# Mutations in an antibody Fv against a DRBM domain-containing protein from *Rhizoctonia solani*

The target is a DRBM domain-containing protein from the fungus *Rhizoctonia solani*.

Target sequence: MAFSANPNDFVMRLNNMLQAQGRLADLSWRETNTAVIGPAHGPEWTIAALINGQEYGWGTHRTKQGARHEAARMTLRNLEMIDMVDE

Starting Fv, with each chain numbered sequentially: VH: EVQLVESGGGVVQPGRSLRLSCAASGFTFSKYVMHWVRQAPGKGLEWVAVINKSGSLTYYADSVKGRFTISRDNSKSTLYLQMNNLRAEDTAVYYCARDRPTDRRGSGGITLTLDYWGQGTLVTVSS VL: QSVLTQPPSVSAAPGQKVTISCSGSSSLSSNAAISWYQQLPGTAPKLLIYDNNKRRSGIPDRFSGSKSGTSATLGITGLQTGDEADYYCGTLIVSIVTLVFGGGTKLTVL

The two are predicted to dock like this:
Amino acid sequence: MAFSANPNDFVMRLNNMLQAQGRLADLSWRETNTAVIGPAHGPEWTIAALINGQEYGWGTHRTKQGARHEAARMTLRNLEMIDMVDE
Amino acid sequence: EVQLVESGGGVVQPGRSLRLSCAASGFTFSKYVMHWVRQAPGKGLEWVAVINKSGSLTYYADSVKGRFTISRDNSKSTLYLQMNNLRAEDTAVYYCARDRPTDRRGSGGITLTLDYWGQGTLVTVSS
Amino acid sequence: QSVLTQPPSVSAAPGQKVTISCSGSSSLSSNAAISWYQQLPGTAPKLLIYDNNKRRSGIPDRFSGSKSGTSATLGITGLQTGDEADYYCGTLIVSIVTLVFGGGTKLTVL
Repeated sequence: MAFSANPNDFVMRLNNMLQAQGRLADLSWRETNTAVIGPAHGPEWTIAALINGQEYGWGTHRTKQGARHEAARMTLRNLEMIDMVDE
Repeated sequence: EVQLVESGGGVVQPGRSLRLSCAASGFTFSKYVMHWVRQAPGKGLEWVAVINKSGSLTYYADSVKGRFTISRDNSKSTLYLQMNNLRAEDTAVYYCARDRPTDRRGSGGITLTLDYWGQGTLVTVSS
Repeated sequence: QSVLTQPPSVSAAPGQKVTISCSGSSSLSSNAAISWYQQLPGTAPKLLIYDNNKRRSGIPDRFSGSKSGTSATLGITGLQTGDEADYYCGTLIVSIVTLVFGGGTKLTVL
């Protein structure tokens, strides 16, 4: 069974969108591990997606993969707002 | 020639509702992100809301969240602003504005800029 | 408190040069793109400059924009009485998809 074509792979979708625009090299990730004391179980990851040094989305999750997934989802949503064609 | 014409402004009491319309012509309306911006008399510009091309995604200024709804009808080339529970501080001229596409290959970032504006419609909220 | 801060007014005589500053708060990315709008008395705003320094088609080259870090400047040379207007800088806070404007600068041409 192949799992490579998941339409909800937001990280893959973001990479593909930026690659189609010639901007994949501008993408970077900021990762922060936050030790949360209290009802949360262990540390949380906060990951931001940056395009040319500007934050476009972020996510918080118990795993790095989950935080990156949510950051990519937010980034795609925000980029969808400003997806325009030239006049 | 690109034109944006707002209508629906008027004088209303606090707590009432008003619906603004913006008729677009001279461009393919459905291919553009659209905005509302307001300006209180004698004051500066305040961004209000944005809607994507299809109408499926919207964002609002904190000052209007939960009270205002931006929408569009691409078949009529018309943008709308439903304003509920109006307050005195909502008194302003309301402008419809078109977003300018960004050159993503040559720019430092993705942005929204407003290349065409209507002449505005005045909303006065007073008791 | 403002993301973008502008002087409330500037003035100069016809033929002179003026600059209008737009200072970004420390929370604004140094890569944020700045736009400039002109609002003539009694009219809607008009886009002058986008992407920090690019003139909109039809805007004369005596209008110019520049940016260093989070600070931007609109320059106007050869001032004309018809330039008397309010000028606004604007930018997008991308992560929350919020467009913000400076407080505006009134230009008086004496």

Every structure and every score here comes from a computer model judging predicted interfaces, not from a laboratory measurement.

## VL V94E/S95L

In CDR-L3 of the starting design, the first incumbent (the best design so far), VL V94 rests against target Y56. Its neighbor VL S95 packs against E55, and its backbone hydrogen-bonds to N78. What happens when V94 becomes glutamate and S95 becomes leucine?

The pair scores below the incumbent, which stays. The model finds no placement it trusts for either new side chain. One plausible reason is that V94E brings a negative charge close to acidic E55, though the two mutations are not separated.

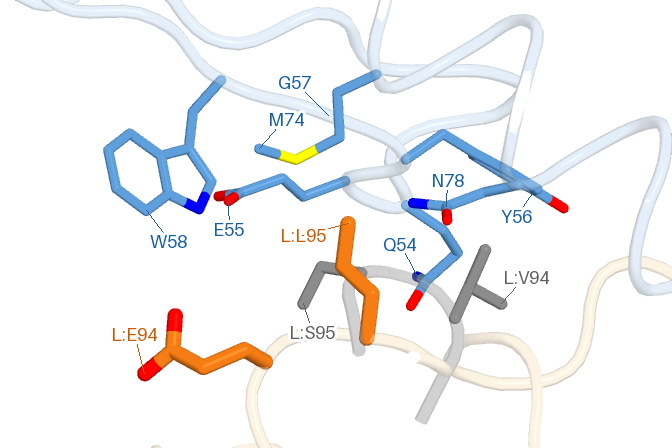
Close-up of VL V94E and S95L with target residues Q54, E55, Y56 and N78; the old side chains are gray, the new ones orange and the target's residues blue. Each close-up shows one of several predicted models, with close polar atoms joined by dashes; a bond that most other predictions lack is treated as absent in the text.

## VH R100L/P101W

In CDR-H3, VH R100 has no steady contact with the target, while VH P101 packs on M84. Can leucine at 100 and a large aromatic tryptophan at 101 make more of this region?

The double mutant scores below the incumbent, and neither new residue settles into a reliable position. Tryptophan may simply be too big for the place proline occupies. The contacts say nothing about what losing R100 costs.

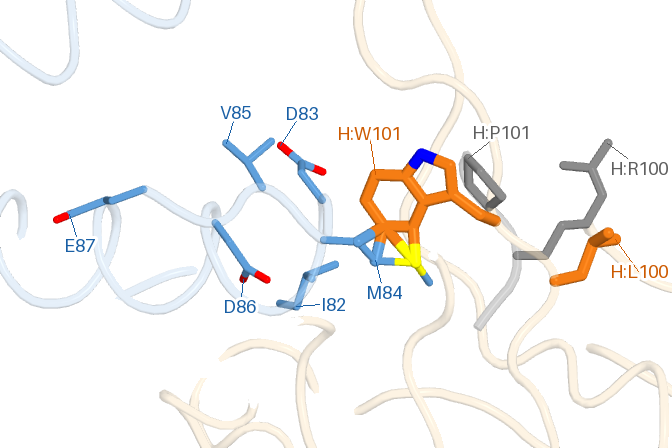
Close-up of VH R100L and P101W with target residues I82, D83, M84 and V85.

## VH D99E

VH D99, also in CDR-H3, makes no steady contact. Glutamate keeps the negative charge and adds length. Does the extra reach help?

It scores level with the incumbent, so the design is unchanged. E99 does hydrogen-bond to the backbone of D83, and VH V33, K53 and T102 all gain contacts with D83, K53 through a salt bridge. VH P101, however, loses M84. The new contacts may be offset by the cost of keeping a negative charge beside acidic D83.

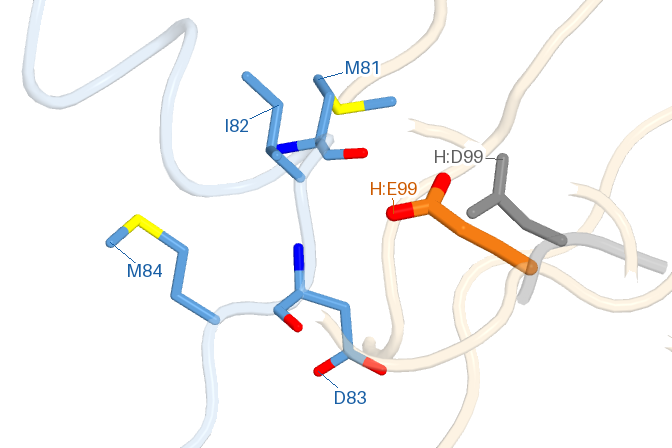
Close-up of VH D99E with target residues M81, I82, D83 and M84.

## VH V50R/N52D/R104T

VH V50 and N52, both in CDR-H2, pack on M81. VH R104 in CDR-H3 lies lightly against Q21, R23, D83 and M84. What follows if 50 gains a positive charge, 52 gains a negative one and 104 loses its own?

The triple mutant scores far below the incumbent, with no dependable pose for any of the three. N52D and R104T both shift the binder's charge toward negative near a target stretch that holds E80, D83, D86 and E87, which may be part of the trouble. The step cannot divide the blame.

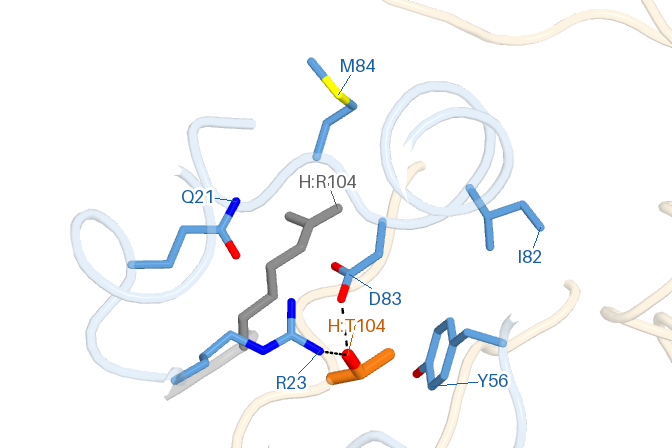
Close-up of VH R104T with target residues Q21, R23, D83 and M84.

## VH Y32E

VH Y32 in CDR-H1 only grazes M84. Is so light a contact free to change to glutamate?

Not in this case: the mutant scores below the incumbent, and E32 has no confidently predicted position. M84 lies between acidic D83 and D86 in the sequence, so a new negative charge is likely unwelcome here.

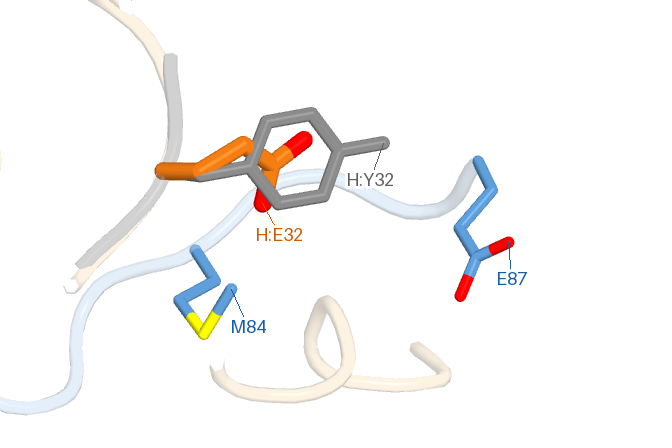
Close-up of VH Y32E, laid onto the earlier design's pose, with target residues M84 and E87.

## VH K53R/L57F/L112V

VH K53 packs on M84, and VH L57 packs on R77, E80 and M81, both from CDR-H2. VH L112 in CDR-H3 lightly touches I82. Each mutation here keeps the general character of its residue. Is that enough?

The combination scores far below the incumbent, and the model cannot place any of the new residues with confidence. K53R preserves the charge, so a change of size at 57 or 112 is the likelier cause, but nothing in this step shows which.

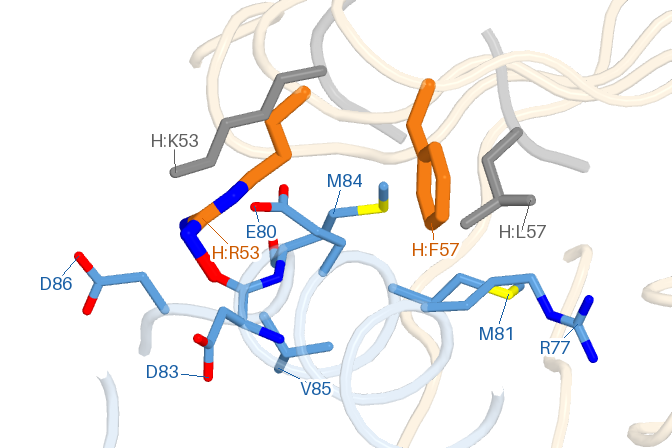
Close-up of VH K53R and L57F with target residues R77, E80, M81, D83 and M84.

## VH S56G

VH S56 in CDR-H2 has only a slight contact with E80. What does removing its side chain do?

The mutant scores level with the incumbent, which is kept. G56 has no steady contact, and since serine had little to lose in this pose, the flat result is unsurprising.

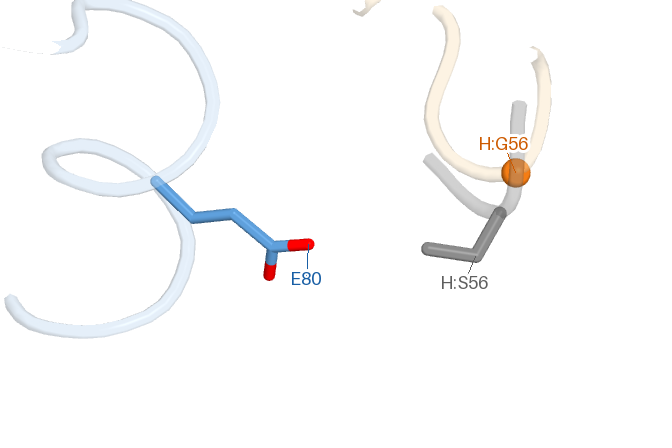
Close-up of VH S56G with target residue E80.

## VH Y59N/R105Y with VL V94P

VH Y59 in CDR-H2 hydrogen-bonds to R77 and N78 and packs on M81. VH R105 in CDR-H3 grazes Q21, and VL V94 still rests on Y56. How does the design fare with asparagine, tyrosine and proline in their places?

It scores above the incumbent, and all three mutations carry forward. N59 keeps M81 but loses both hydrogen bonds, and Y105 finds no steady contact. VL P94 packs on Q54 and Y56, its backbone hydrogen-bonds to N78, and VL S95 now reaches Y56. Nonpolar proline against aromatic Y56 is a reasonable source of the gain, but the three were never tested apart.

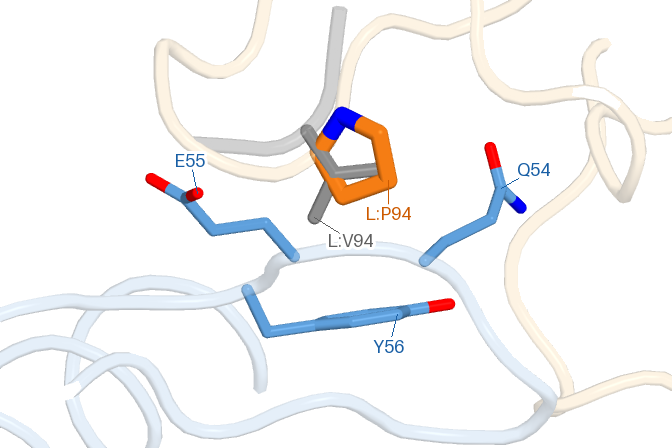
Close-up of VL V94P with target residues Q54, E55 and Y56.

## VH K53R

In the new incumbent, VH K53 lies lightly against D83, M84, V85 and D86. Does arginine, tried alone, do better than lysine?

It scores level, so lysine stays. R53 packs on V85, while VH I110 loses I82. Both side chains are positively charged, which probably explains why so little changes.

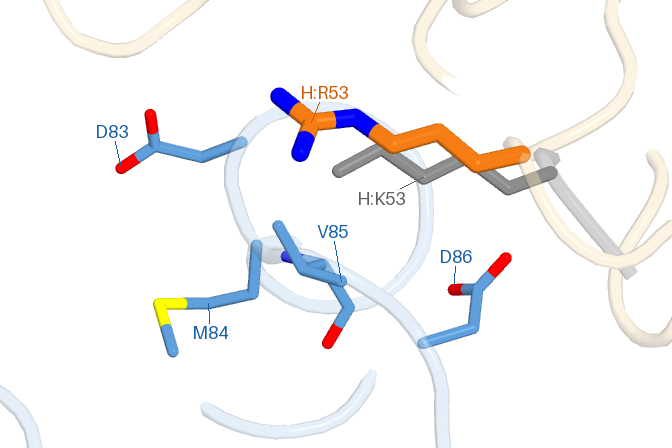
Close-up of VH K53R with target residues D83, M84, V85 and D86.

## VH K53R/D99L

The same K53R now comes with a second mutation, at VH D99, which still lacks a steady contact. What does leucine at 99 add?

The pair scores far above the incumbent, and both mutations are kept. L99 packs on M84, VH N52 gains a hydrogen bond to E80 and packs on it, and VH I110 moves from I82 to R23. R53 touches V85 only lightly, and VL N31 loses its hydrogen bond to the backbone of target N52. Because K53R alone scored level on this same incumbent, the gain depends on D99L, alone or together with R53. Leucine removes a negative charge near acidic residues and offers M84 a nonpolar partner.

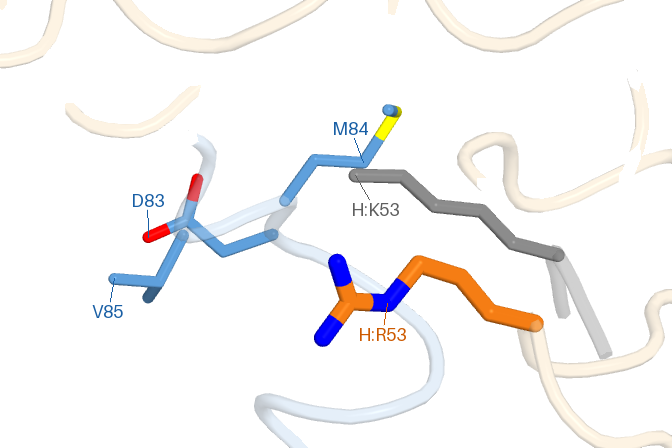
Close-up of VH K53R with target residues D83, M84 and V85.

## VH N52V

VH N52 now hydrogen-bonds to E80 and packs on E80 and M81. Is it worth giving up that hydrogen bond for a nonpolar valine?

The mutant scores above the incumbent and replaces it. V52 packs on E80, M81 and E87. Nearby, VH V33 packs on D83, and R53 forms a salt bridge with D83 while its backbone hydrogen-bonds to E87. VL N31 no longer packs on G53. Valine's nonpolar match to M81 probably outweighs the lost hydrogen bond.

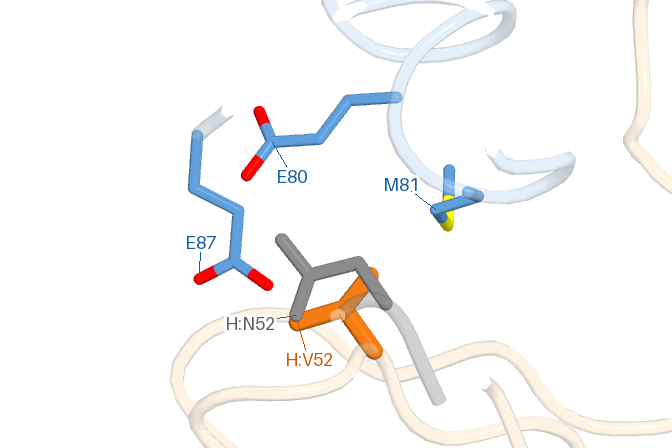
Close-up of VH N52V with target residues E80, M81 and E87.

## VH S56N/L57Q

VH S56 now hydrogen-bonds to E87, and VH L57 packs on R77, E80 and M81. Can two larger or more polar residues hold this edge?

They score far below the incumbent. N56 only brushes E80, and Q57 trades its packing for a hydrogen bond to E80. Contacts with E87 from VH V52, R53 and S54 disappear as well. Polar glutamine is likely a poor substitute for leucine beside M81, though N56 may share the blame.

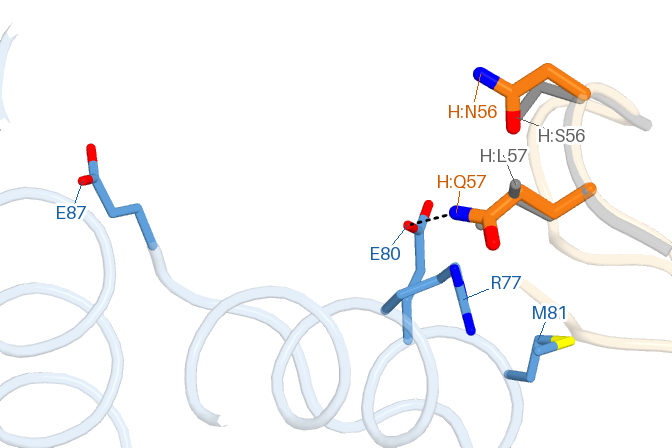
Close-up of VH S56N and L57Q with target residues R77, E80, M81 and E87.

## VH Y105L/G106A with VL S29R

VH Y105 now packs on A20 and Q21, the backbone of VH G106 hydrogen-bonds to R23, and VL S29 in CDR-L1 packs on Q54. What becomes of these contacts under leucine, alanine and arginine?

The triple mutant scores far below the incumbent, and none of the three new residues keeps a steady contact. VH L99 gains D83 and I110 gains I82, but V52, R53 and S54 again lose E87. Leucine lacks tyrosine's aromatic ring, which may matter at A20 and Q21; the step cannot isolate it.

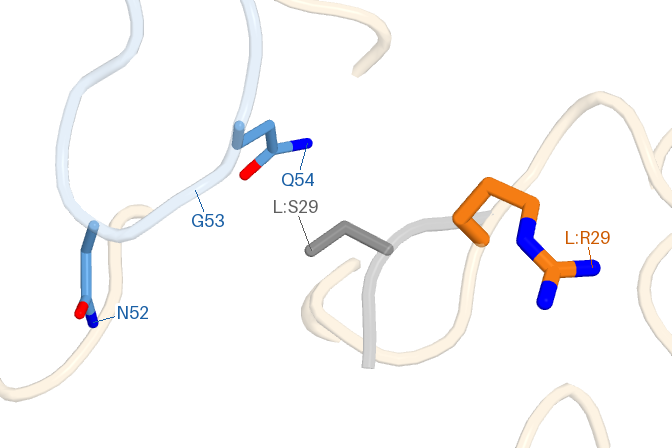
Close-up of VL S29R with target residues N52, G53 and Q54.

## VH V50E/R53G/T102M

VH V50 touches M81 lightly, R53 holds its salt bridge with D83 and its backbone bond to E87, and T102 in CDR-H3 packs on M84. What if glutamate, glycine and methionine replace them?

The result scores far below the incumbent, with no credible pose for the new residues. V50E adds a negative charge and R53G removes a positive one, a likely handicap against this acidic surface. The share due to T102M is unknown.

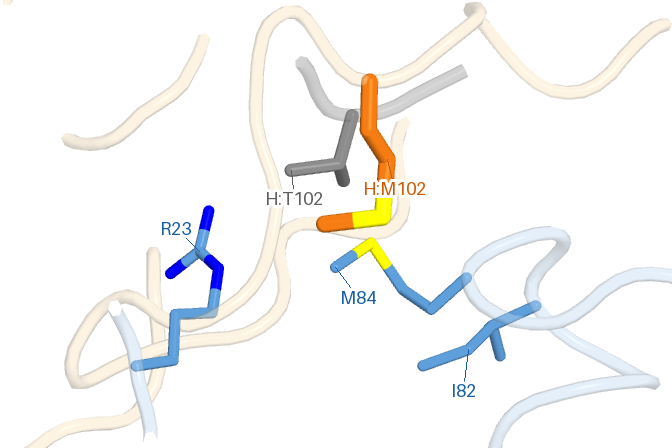
Close-up of VH T102M, laid onto the earlier design's pose, with target residues R23, I82 and M84.

## VH R104K

VH R104 now packs on Q21, M84 and V85, forms salt bridges with D83 and D86, and hydrogen-bonds to the backbone of D83. Its own backbone bonds to R23. Can lysine do the same work?

It scores level with the incumbent, so arginine remains. K104 keeps Q21, M84, the D86 salt bridge and the backbone bond to R23, but loses V85 and D83; VH S56 also loses E87. The retained positive charge may be what matters most.

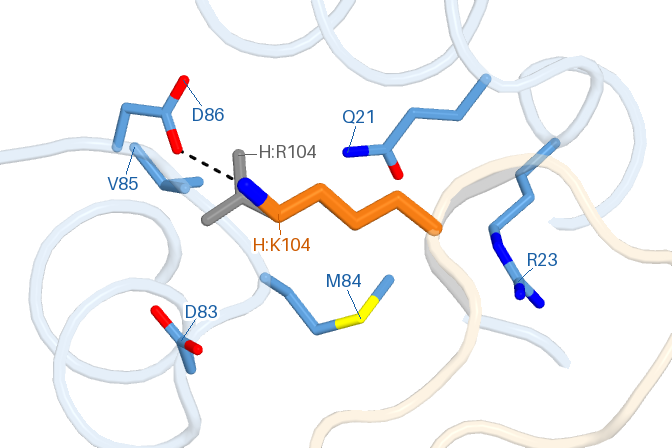
Close-up of VH R104K with target residues Q21, R23, D83, M84, V85 and D86.

## The final design

The last incumbent is the best design overall, and it scores far above the start. It carries VH N52V, K53R, Y59N, D99L and R105Y, with VL V94P.

Final Fv: VH: EVQLVESGGGVVQPGRSLRLSCAASGFTFSKYVMHWVRQAPGKGLEWVAVIVRSGSLTNYADSVKGRFTISRDNSKSTLYLQMNNLRAEDTAVYYCARLRPTDRYGSGGITLTLDYWGQGTLVTVSS VL: QSVLTQPPSVSAAPGQKVTISCSGSSSLSSNAAISWYQQLPGTAPKLLIYDNNKRRSGIPDRFSGSKSGTSATLGITGLQTGDEADYYCGTLIPSIVTLVFGGGTKLTVL

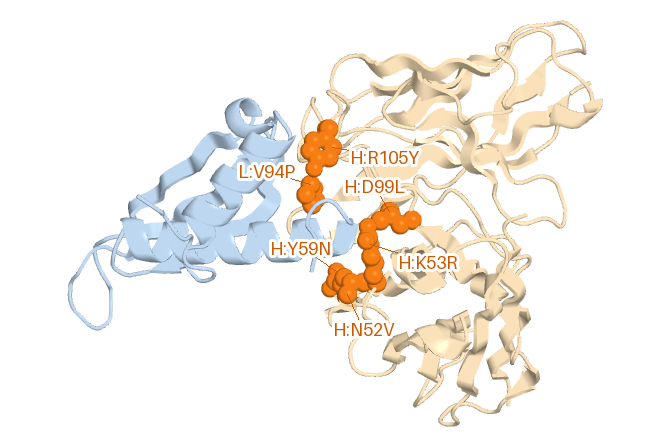
The whole final complex, with the target pale blue, the binder pale orange and the side chains that differ from the start shown as orange spheres.

## What this target wants from a binder

The predictions favor a binder that pairs nonpolar side chains with M81, I82 and M84 and places positive charge near D83 and D86.

At VH 52, valine is preferred to asparagine. At VH 99, leucine is favored where aspartate and glutamate gain nothing. Leucine at VH 57 looks worth keeping, since both steps that replace it score far lower, though always with other mutations present.

VH 53 and 104 suit a positive charge, and lysine and arginine score alike at each. Losing that charge appears only in combinations that fail badly, so its separate cost is unproven.

At VL 94, a small nonpolar residue facing Y56 seems to fit: proline appears in a better-scoring combination, glutamate in a worse one. Tyrosine at VH 105 is a sensible choice, with the same caution.

The clearest thing to avoid is added negative charge facing the acidic stretch from E80 to E87. Y32E shows this alone, and N52D and V50E agree within larger combinations. A new hydrogen bond is also no guarantee: D99E gains one without scoring higher, and N52V loses one and still scores above its predecessor.